The target is an Fe2OG dioxygenase domain-containing protein from Gluconobacter.

Target sequence: MLVSSYDATDSGFFDAHRDNTVPSSAHRQFAVSLNLNEGYEGGELVFPEFGQQTFKAPAGGAVVFSCTLLHAVQPVTAGRRYACLPFVY

Starting binder: DDDFKFDFDPMFDDLLELLKKSKGSTDLTPSDVLEFMKDFKKVISDVLKELKRNGELIFTIRFSDEMVERMRRIVRFIINN

In silico complex, binder last:
């Protein structure tokens, strides 16, 4: 799916993980978290190795990060988030 | 040497095929899709070259107003089809 959708009724959060840890993903270099809308709450990206700072791009922006990083996605708590989540290799 | 591959290329091909079948019932054009793909790949590739060169691991991007408008048309089409 090119566009993913998450709302408060989804379990659309992820516990901390890396994106390159299995043979099928080992080729990945970077992830792009492209944010397609605004007006939702939650869905922040956090990198535990970098402390408590959260990252949330504006609508029409993206967070680009190394697939080697441990990261988690906070749940969407209000509204609906649309995102595109490609990997670059 | 600095060519990056993106895992979404097949999804954009599918989008273009779906757009052909909609027969112009939308304000999204094939040019909107192709220009967005080109611009998106260019912006991301440039950022990634810089991240690799300077050792940064996380970067936040804001795209141009033109790219955002094309993105909005693409999203609207996908959600409605």
């Amino acid at each position: 799916m090119l566009v993913s959708s998450y709302d408060a009724t989804d379990s659309g959060f992820f516990d901390a993980h890396r994106d390159n840890t299995v043979p099928s993903s080992a080729h990945r270099q970077f992830a792009v978290s492209l944010n397609l809308n605004e007006g939702y709450e939650g869905g922040e990206l956090v990198f535990p190795e970098f402390g408590q700072q959260t990252f949330k791009a504006p609508a029409g922006g993206a967070v680009v990060f190394s697939c080697t990083l441990l990261h988690a996605v906070q749940p969407v708590t209000a509204g609906r988030r649309y995102a595109c989540l490609p990997f670059v290799y | 040497d600095d060519d990056f591959k993106f895992d979404f290329d097949p999804m954009f091909d599918d989008l273009l095929e779906l757009l052909k079948k909609s027969k112009g019932s939308t304000d999204l054009t094939p040019s909107d899709v192709l220009e967005f793909m080109k611009d998106f790949k260019k912006v991301i590739s440039d950022v990634l070259k810089e991240l690799k060169r300077n050792g940064e691991l996380i970067f936040t991007i804001r795209f141009s107003d033109e790219m955002v408008e094309r993105m909005r048309r693409i999203v609207r089409f996908i959600i409605n089809n």

All structures and binding effects described here come from computational prediction, not laboratory measurement.

The first candidate mutates the binder with D7F, L48Y and L57M. D7 hydrogen-bonds to the backbone of target F87, L48 rests on target F30 and V88, and L57 lies against target S66 and L69. Following these mutations, predicted binding is sharply impaired. M57 adds target F50, but Y48 leaves V88 and F7 loses the hydrogen bonds, which may have anchored the binder's N-terminal loop.

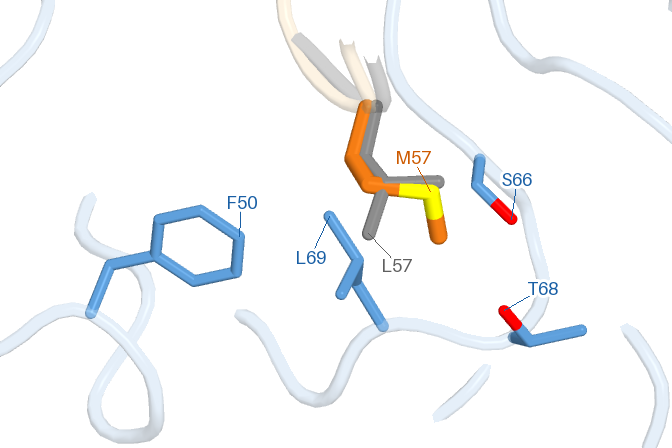
L57M beside target F50, S66, T68 and L69, with the old side chain gray, the new one orange and target residues blue. In every panel, a dashed line is a polar contact in that particular model; a bond that most other predictions lack is treated as absent in the text.

Next come K5Y, I78L and I79M. K5 pairs its backbone with target Y89, while in the third helix I78 touches target L2 and V3, and I79 target Y82. The predicted verdict is a weaker binder. Y5 and M79 keep the same partners, but L78 lets go of V3, perhaps because its different branching fits less well.

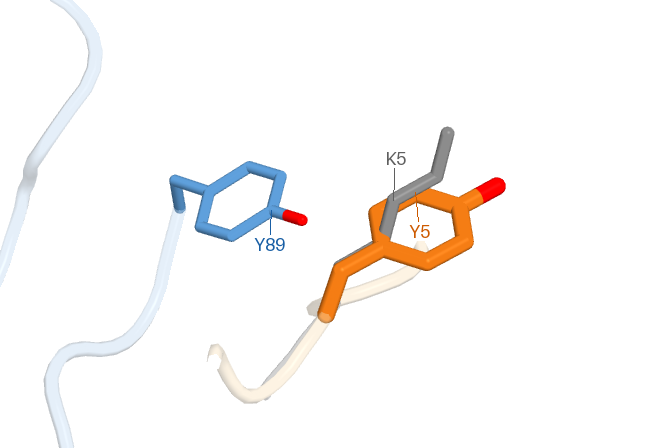
K5Y next to target Y89.

F4A, K5F and T60N replace a ring on target V88, the lysine beside target Y89 and a strand residue that only grazes the target. My read of the prediction is a large loss in affinity. F5 and N60 behave much like their predecessors, while A4 no longer reaches V88. Losing that hydrophobic cover is a plausible cause.

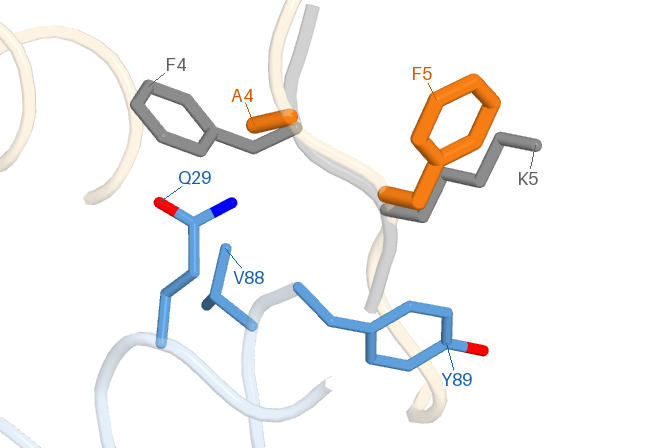
K5F and F4A with target Q29, V88 and Y89.

D7E, F8M and I61V alter two residues touching target P86 and a strand residue leaning on target V64. This complex is predicted to bind about as tightly as the incumbent, still the starting design. The longer E7 forms a salt bridge with target R28 and a hydrogen bond to H27, but leaves P86. M8 stays on P86, and V61 shifts to target A62. Gains and losses may cancel.

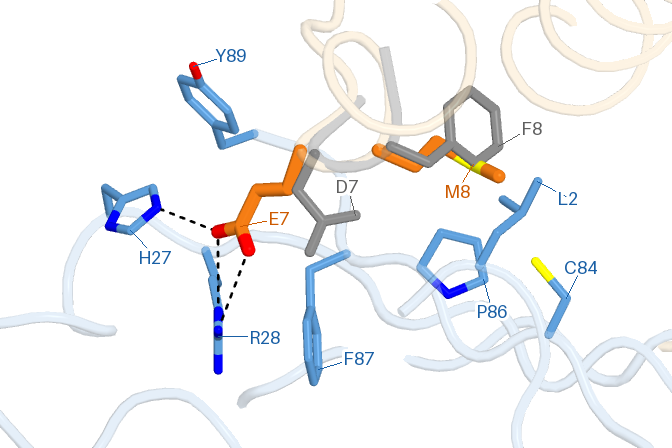
D7E and F8M among target H27, R28, P86, F87 and Y89.

Another candidate combines F4M and D7A, in the loop along target P86 to V88, with I58Y. I58 nestles among target F47, F50, F55, F65 and L69. With these mutations, modelled binding falls steeply. The binder cannot be placed reliably, so there are no new contacts to read. Tyrosine might overfill that hydrophobic pocket, though the loop changes could also be responsible.

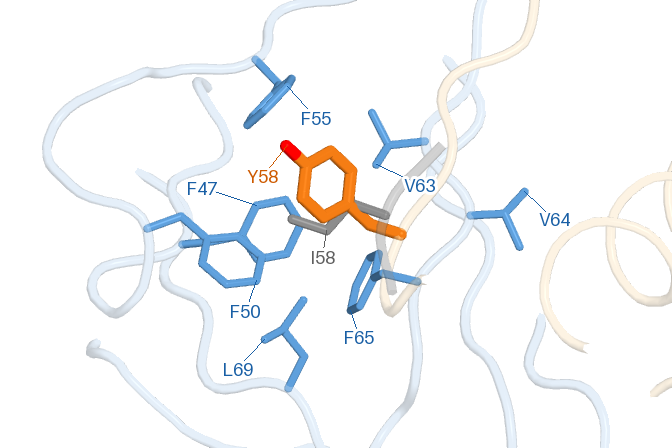
The I58Y site with target F47, F50, F55, F65 and L69.

F6L, T60V and I79L change residues that touch target V88, brush target V63 and touch target Y82, respectively. The computed verdict is impaired binding. All three replacements keep those partners, so local contacts explain little. Elsewhere, binder K52 loses target Q29 and F30, which may contribute.

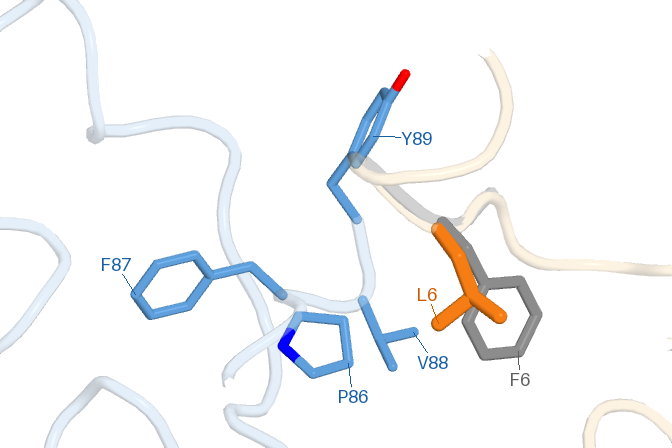
F6L near target P86, F87, V88 and Y89.

D7E returns, beside target F87, with F59A and T60M. F59 holds target V64 through its backbone, and T60 makes only glancing contact. From the prediction, I expect no real difference in affinity. E7 again reaches target R28, M60 settles on target F55, A57 and V63, and A59 keeps the backbone bond. The ring at 59 looks dispensable, as strand pairing uses main-chain atoms.

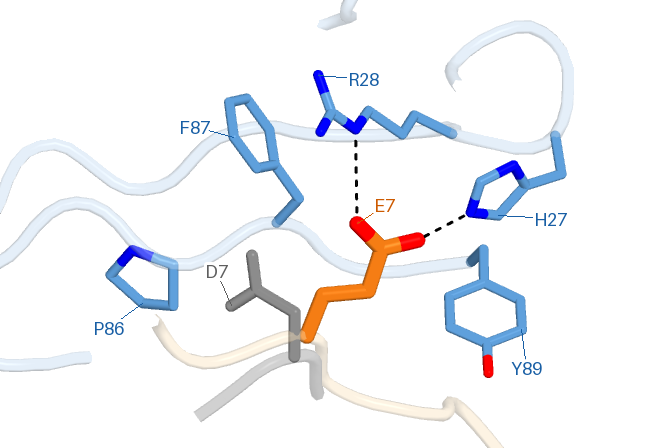
D7E with target H27, R28, P86, F87 and Y89.

F8Y, L57I and F63L modify residues on target P86, on target S66 and L69, and on target L34, G61 and A62. The complex is expected to hold about as well as the incumbent. Y8 keeps P86, I57 picks up target F50, and the smaller L63 retreats to target G60. The backbone bonds at 57 and 63 survive, which may explain the tolerance.

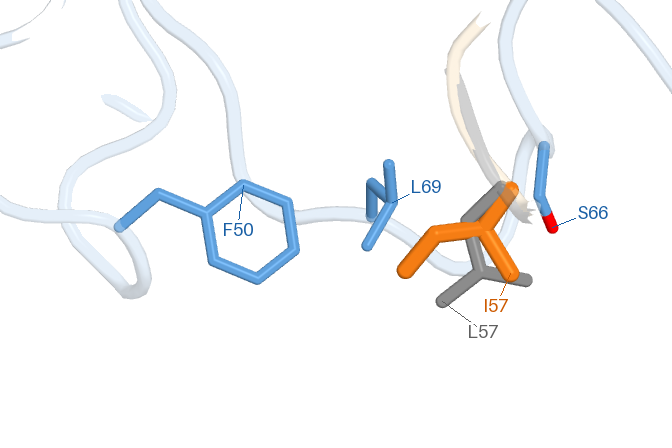
L57I beside target F50, S66 and L69.

Now consider L57S, R72F and V75H. L57 sits on target S66 and L69 just before the strand. In the third helix, R72 has no lasting contact and V75 touches target L36. Following these mutations, predicted binding improves, and this candidate becomes the incumbent. F72 covers target L36 and Y82, H75 turns to target V3, and S57 keeps only its backbone bond to S66. An aromatic ring on that hydrophobic patch is an appealing explanation, although its effect is not isolated.

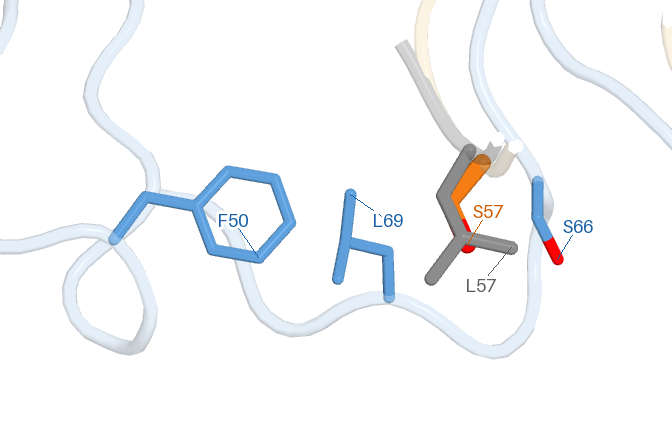
L57S with target F50, S66 and L69.

On this new background come K5E, M71N and H75L. K5 flanks target Y89, H75 touches target V3, and M71 now spans target L2, V3, L34, L36 and C84. The predicted verdict is a much weaker binder. E5 keeps Y89 and L75 moves to target L36 and Y82, but N71 offers only a hydrogen bond to the L36 backbone. A short polar amide probably cannot replace methionine in such greasy surroundings.

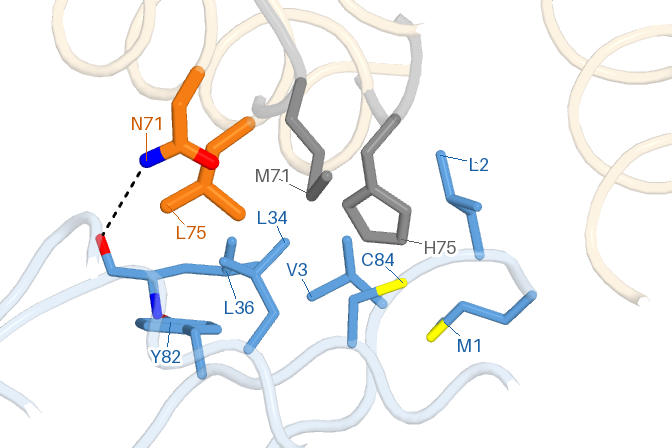
M71N and H75L among target L2, V3, L34, L36, Y82 and C84.

D7F, K52R and S57T affect the aspartate bonded to target F87, a lysine on target F30 and the serine paired with target S66. I read the prediction as a major drop in affinity. R52 trades F30 for a hydrogen bond to target Q29, and T57 adds packing on S66 and L69. F7 retains the backbone pairing but loses P86 and the side-chain hydrogen bond. Both candidates carrying D7F fare badly, suggesting that the aspartate matters.

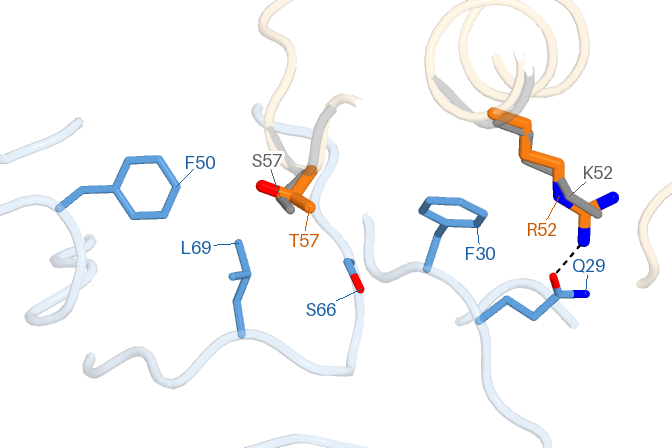
S57T and K52R with target Q29, F30, F50, S66 and L69.

The next set is L48A, F59A and I61L. L48, in the second helix, touches target F30 and V88, while F59 and I61 pair with target V64 and A62, and I61 also leans on V64. This complex is predicted to bind more tightly than the incumbent, and replaces it. A48 keeps F30, both strand bonds persist, and L61 packs on A62. Binder F4 now reaches target F30, and binder F40 target C84. Trimming bulk may let neighbours settle closer, but no single mutation can claim the gain.

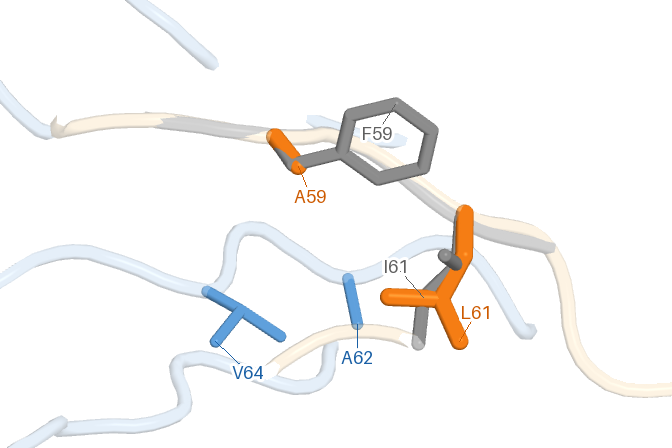
I61L and F59A opposite target A62 and V64.

D7E is tried again with I78L and I79K. D7 still sits on target P86 and F87, whereas I78 now only skims target L2 and I79 has no steady partner. With this trio, computed binding weakens. E7 makes its salt bridge to target R28, and neither L78 nor K79 engages. Binder M11 and F12 both lose target L2, hinting at looser packing around the target's N-terminus.

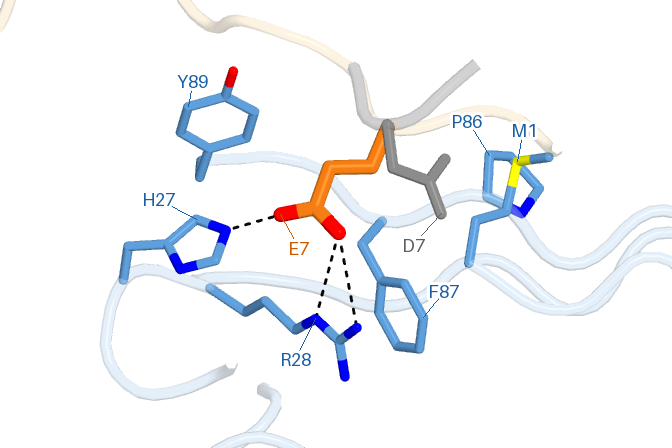
D7E near target M1, H27, R28, F87 and Y89.

Another candidate joins the same loop mutation, D7E, to D14N and M71V. D14 has no regular partner, while M71 fills the patch between target L2 and C84. The modelled verdict is reduced affinity. E7 finds target R28 and N14 grazes L2, but V71 touches only target L36 and G60. Valine is hydrophobic, yet probably too short to span the patch.

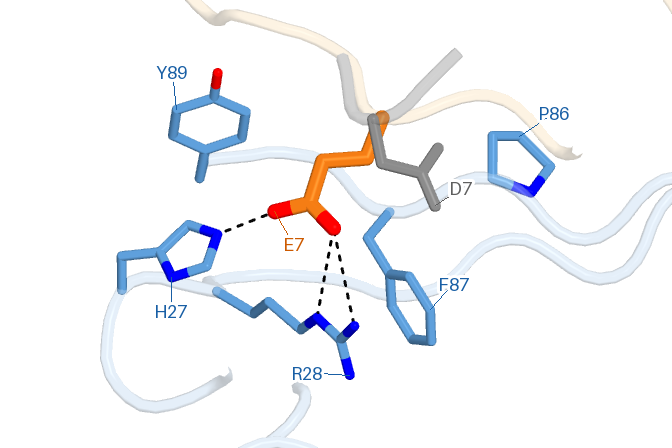
D7E alongside target H27, R28, P86, F87 and Y89.

D7E also appears with M67F and I79K, two third-helix positions without stable target contact. Going by the prediction, I expect a loss in affinity. E7 again swaps target P86 for H27 and R28, while F67 and K79 stay unengaged. Binder F40 loses target C84 and binder F63 loses target A62, but the contacts give no clear cause.

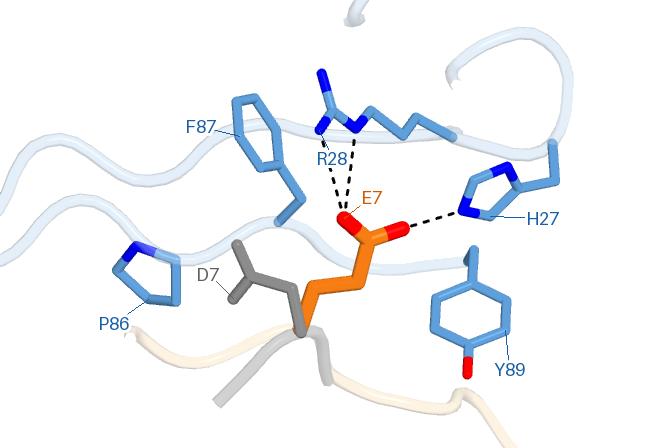
D7E and target H27, R28, P86, F87 and Y89.

F12E, L61F and M71I change a first-helix ring on target L2, the strand leucine on target A62 and the widely connected methionine. The complex is predicted to bind less tightly than the incumbent. F61 adds target V64, but the charged E12 leaves L2, and I71 keeps only target L2 and L36. Thinner hydrophobic coverage is the likely cost.

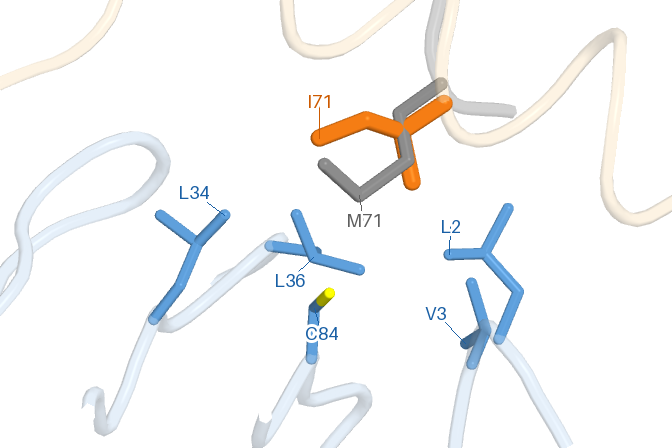
M71I among target L2, V3, L34, L36 and C84.

The best design overall carries L57S, R72F and V75H together with L48A, F59A and I61L. It is predicted to bind far better than the start, with a confidently modelled interface.

Final binder: DDDFKFDFDPMFDDLLELLKKSKGSTDLTPSDVLEFMKDFKKVISDVAKELKRNGESIATLRFSDEMVERMFRIHRFIINN

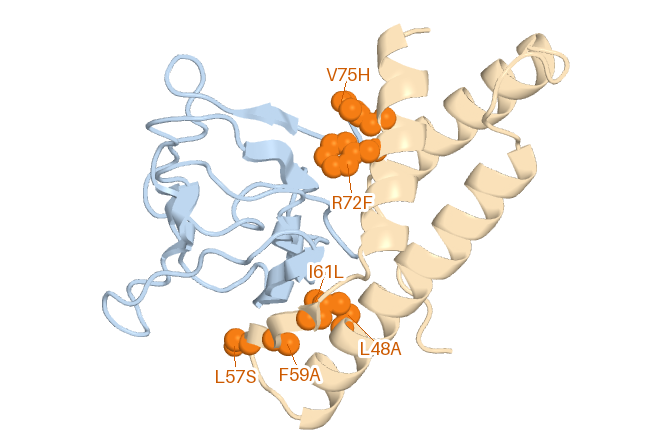
The whole final complex, with the target pale blue, the binder pale orange and side chains that differ from the start as orange spheres.

For this target, the predictions favor backbone pairing surrounded by well-fitted hydrophobic side chains. Binder positions 57, 59, 61 and 63 pair with target S66, V64, A62 and G60, and serine at 57 and alanine at 59 suffice. Binder K5 and D7 pair with target Y89 and F87. Aspartate is the safest choice at 7, since candidates with glutamate never pull ahead despite the salt bridge.

The favored packing puts isoleucine at 58 against target F47, F50 and L69, long, flexible methionine at 71 across target L2, V3, L34, L36 and C84, and an aromatic ring at 72 on target L36 and Y82. Phenylalanines at 4 and 12 cover target V88 and L2, and alanine is enough at 48, beside target F30. Since mutations always come in groups, the warnings are inferences: the predictions discourage phenylalanine or alanine at 7, tyrosine at 48 or 58, shorter or polar residues at 71, and giving up the rings at 4 and 12.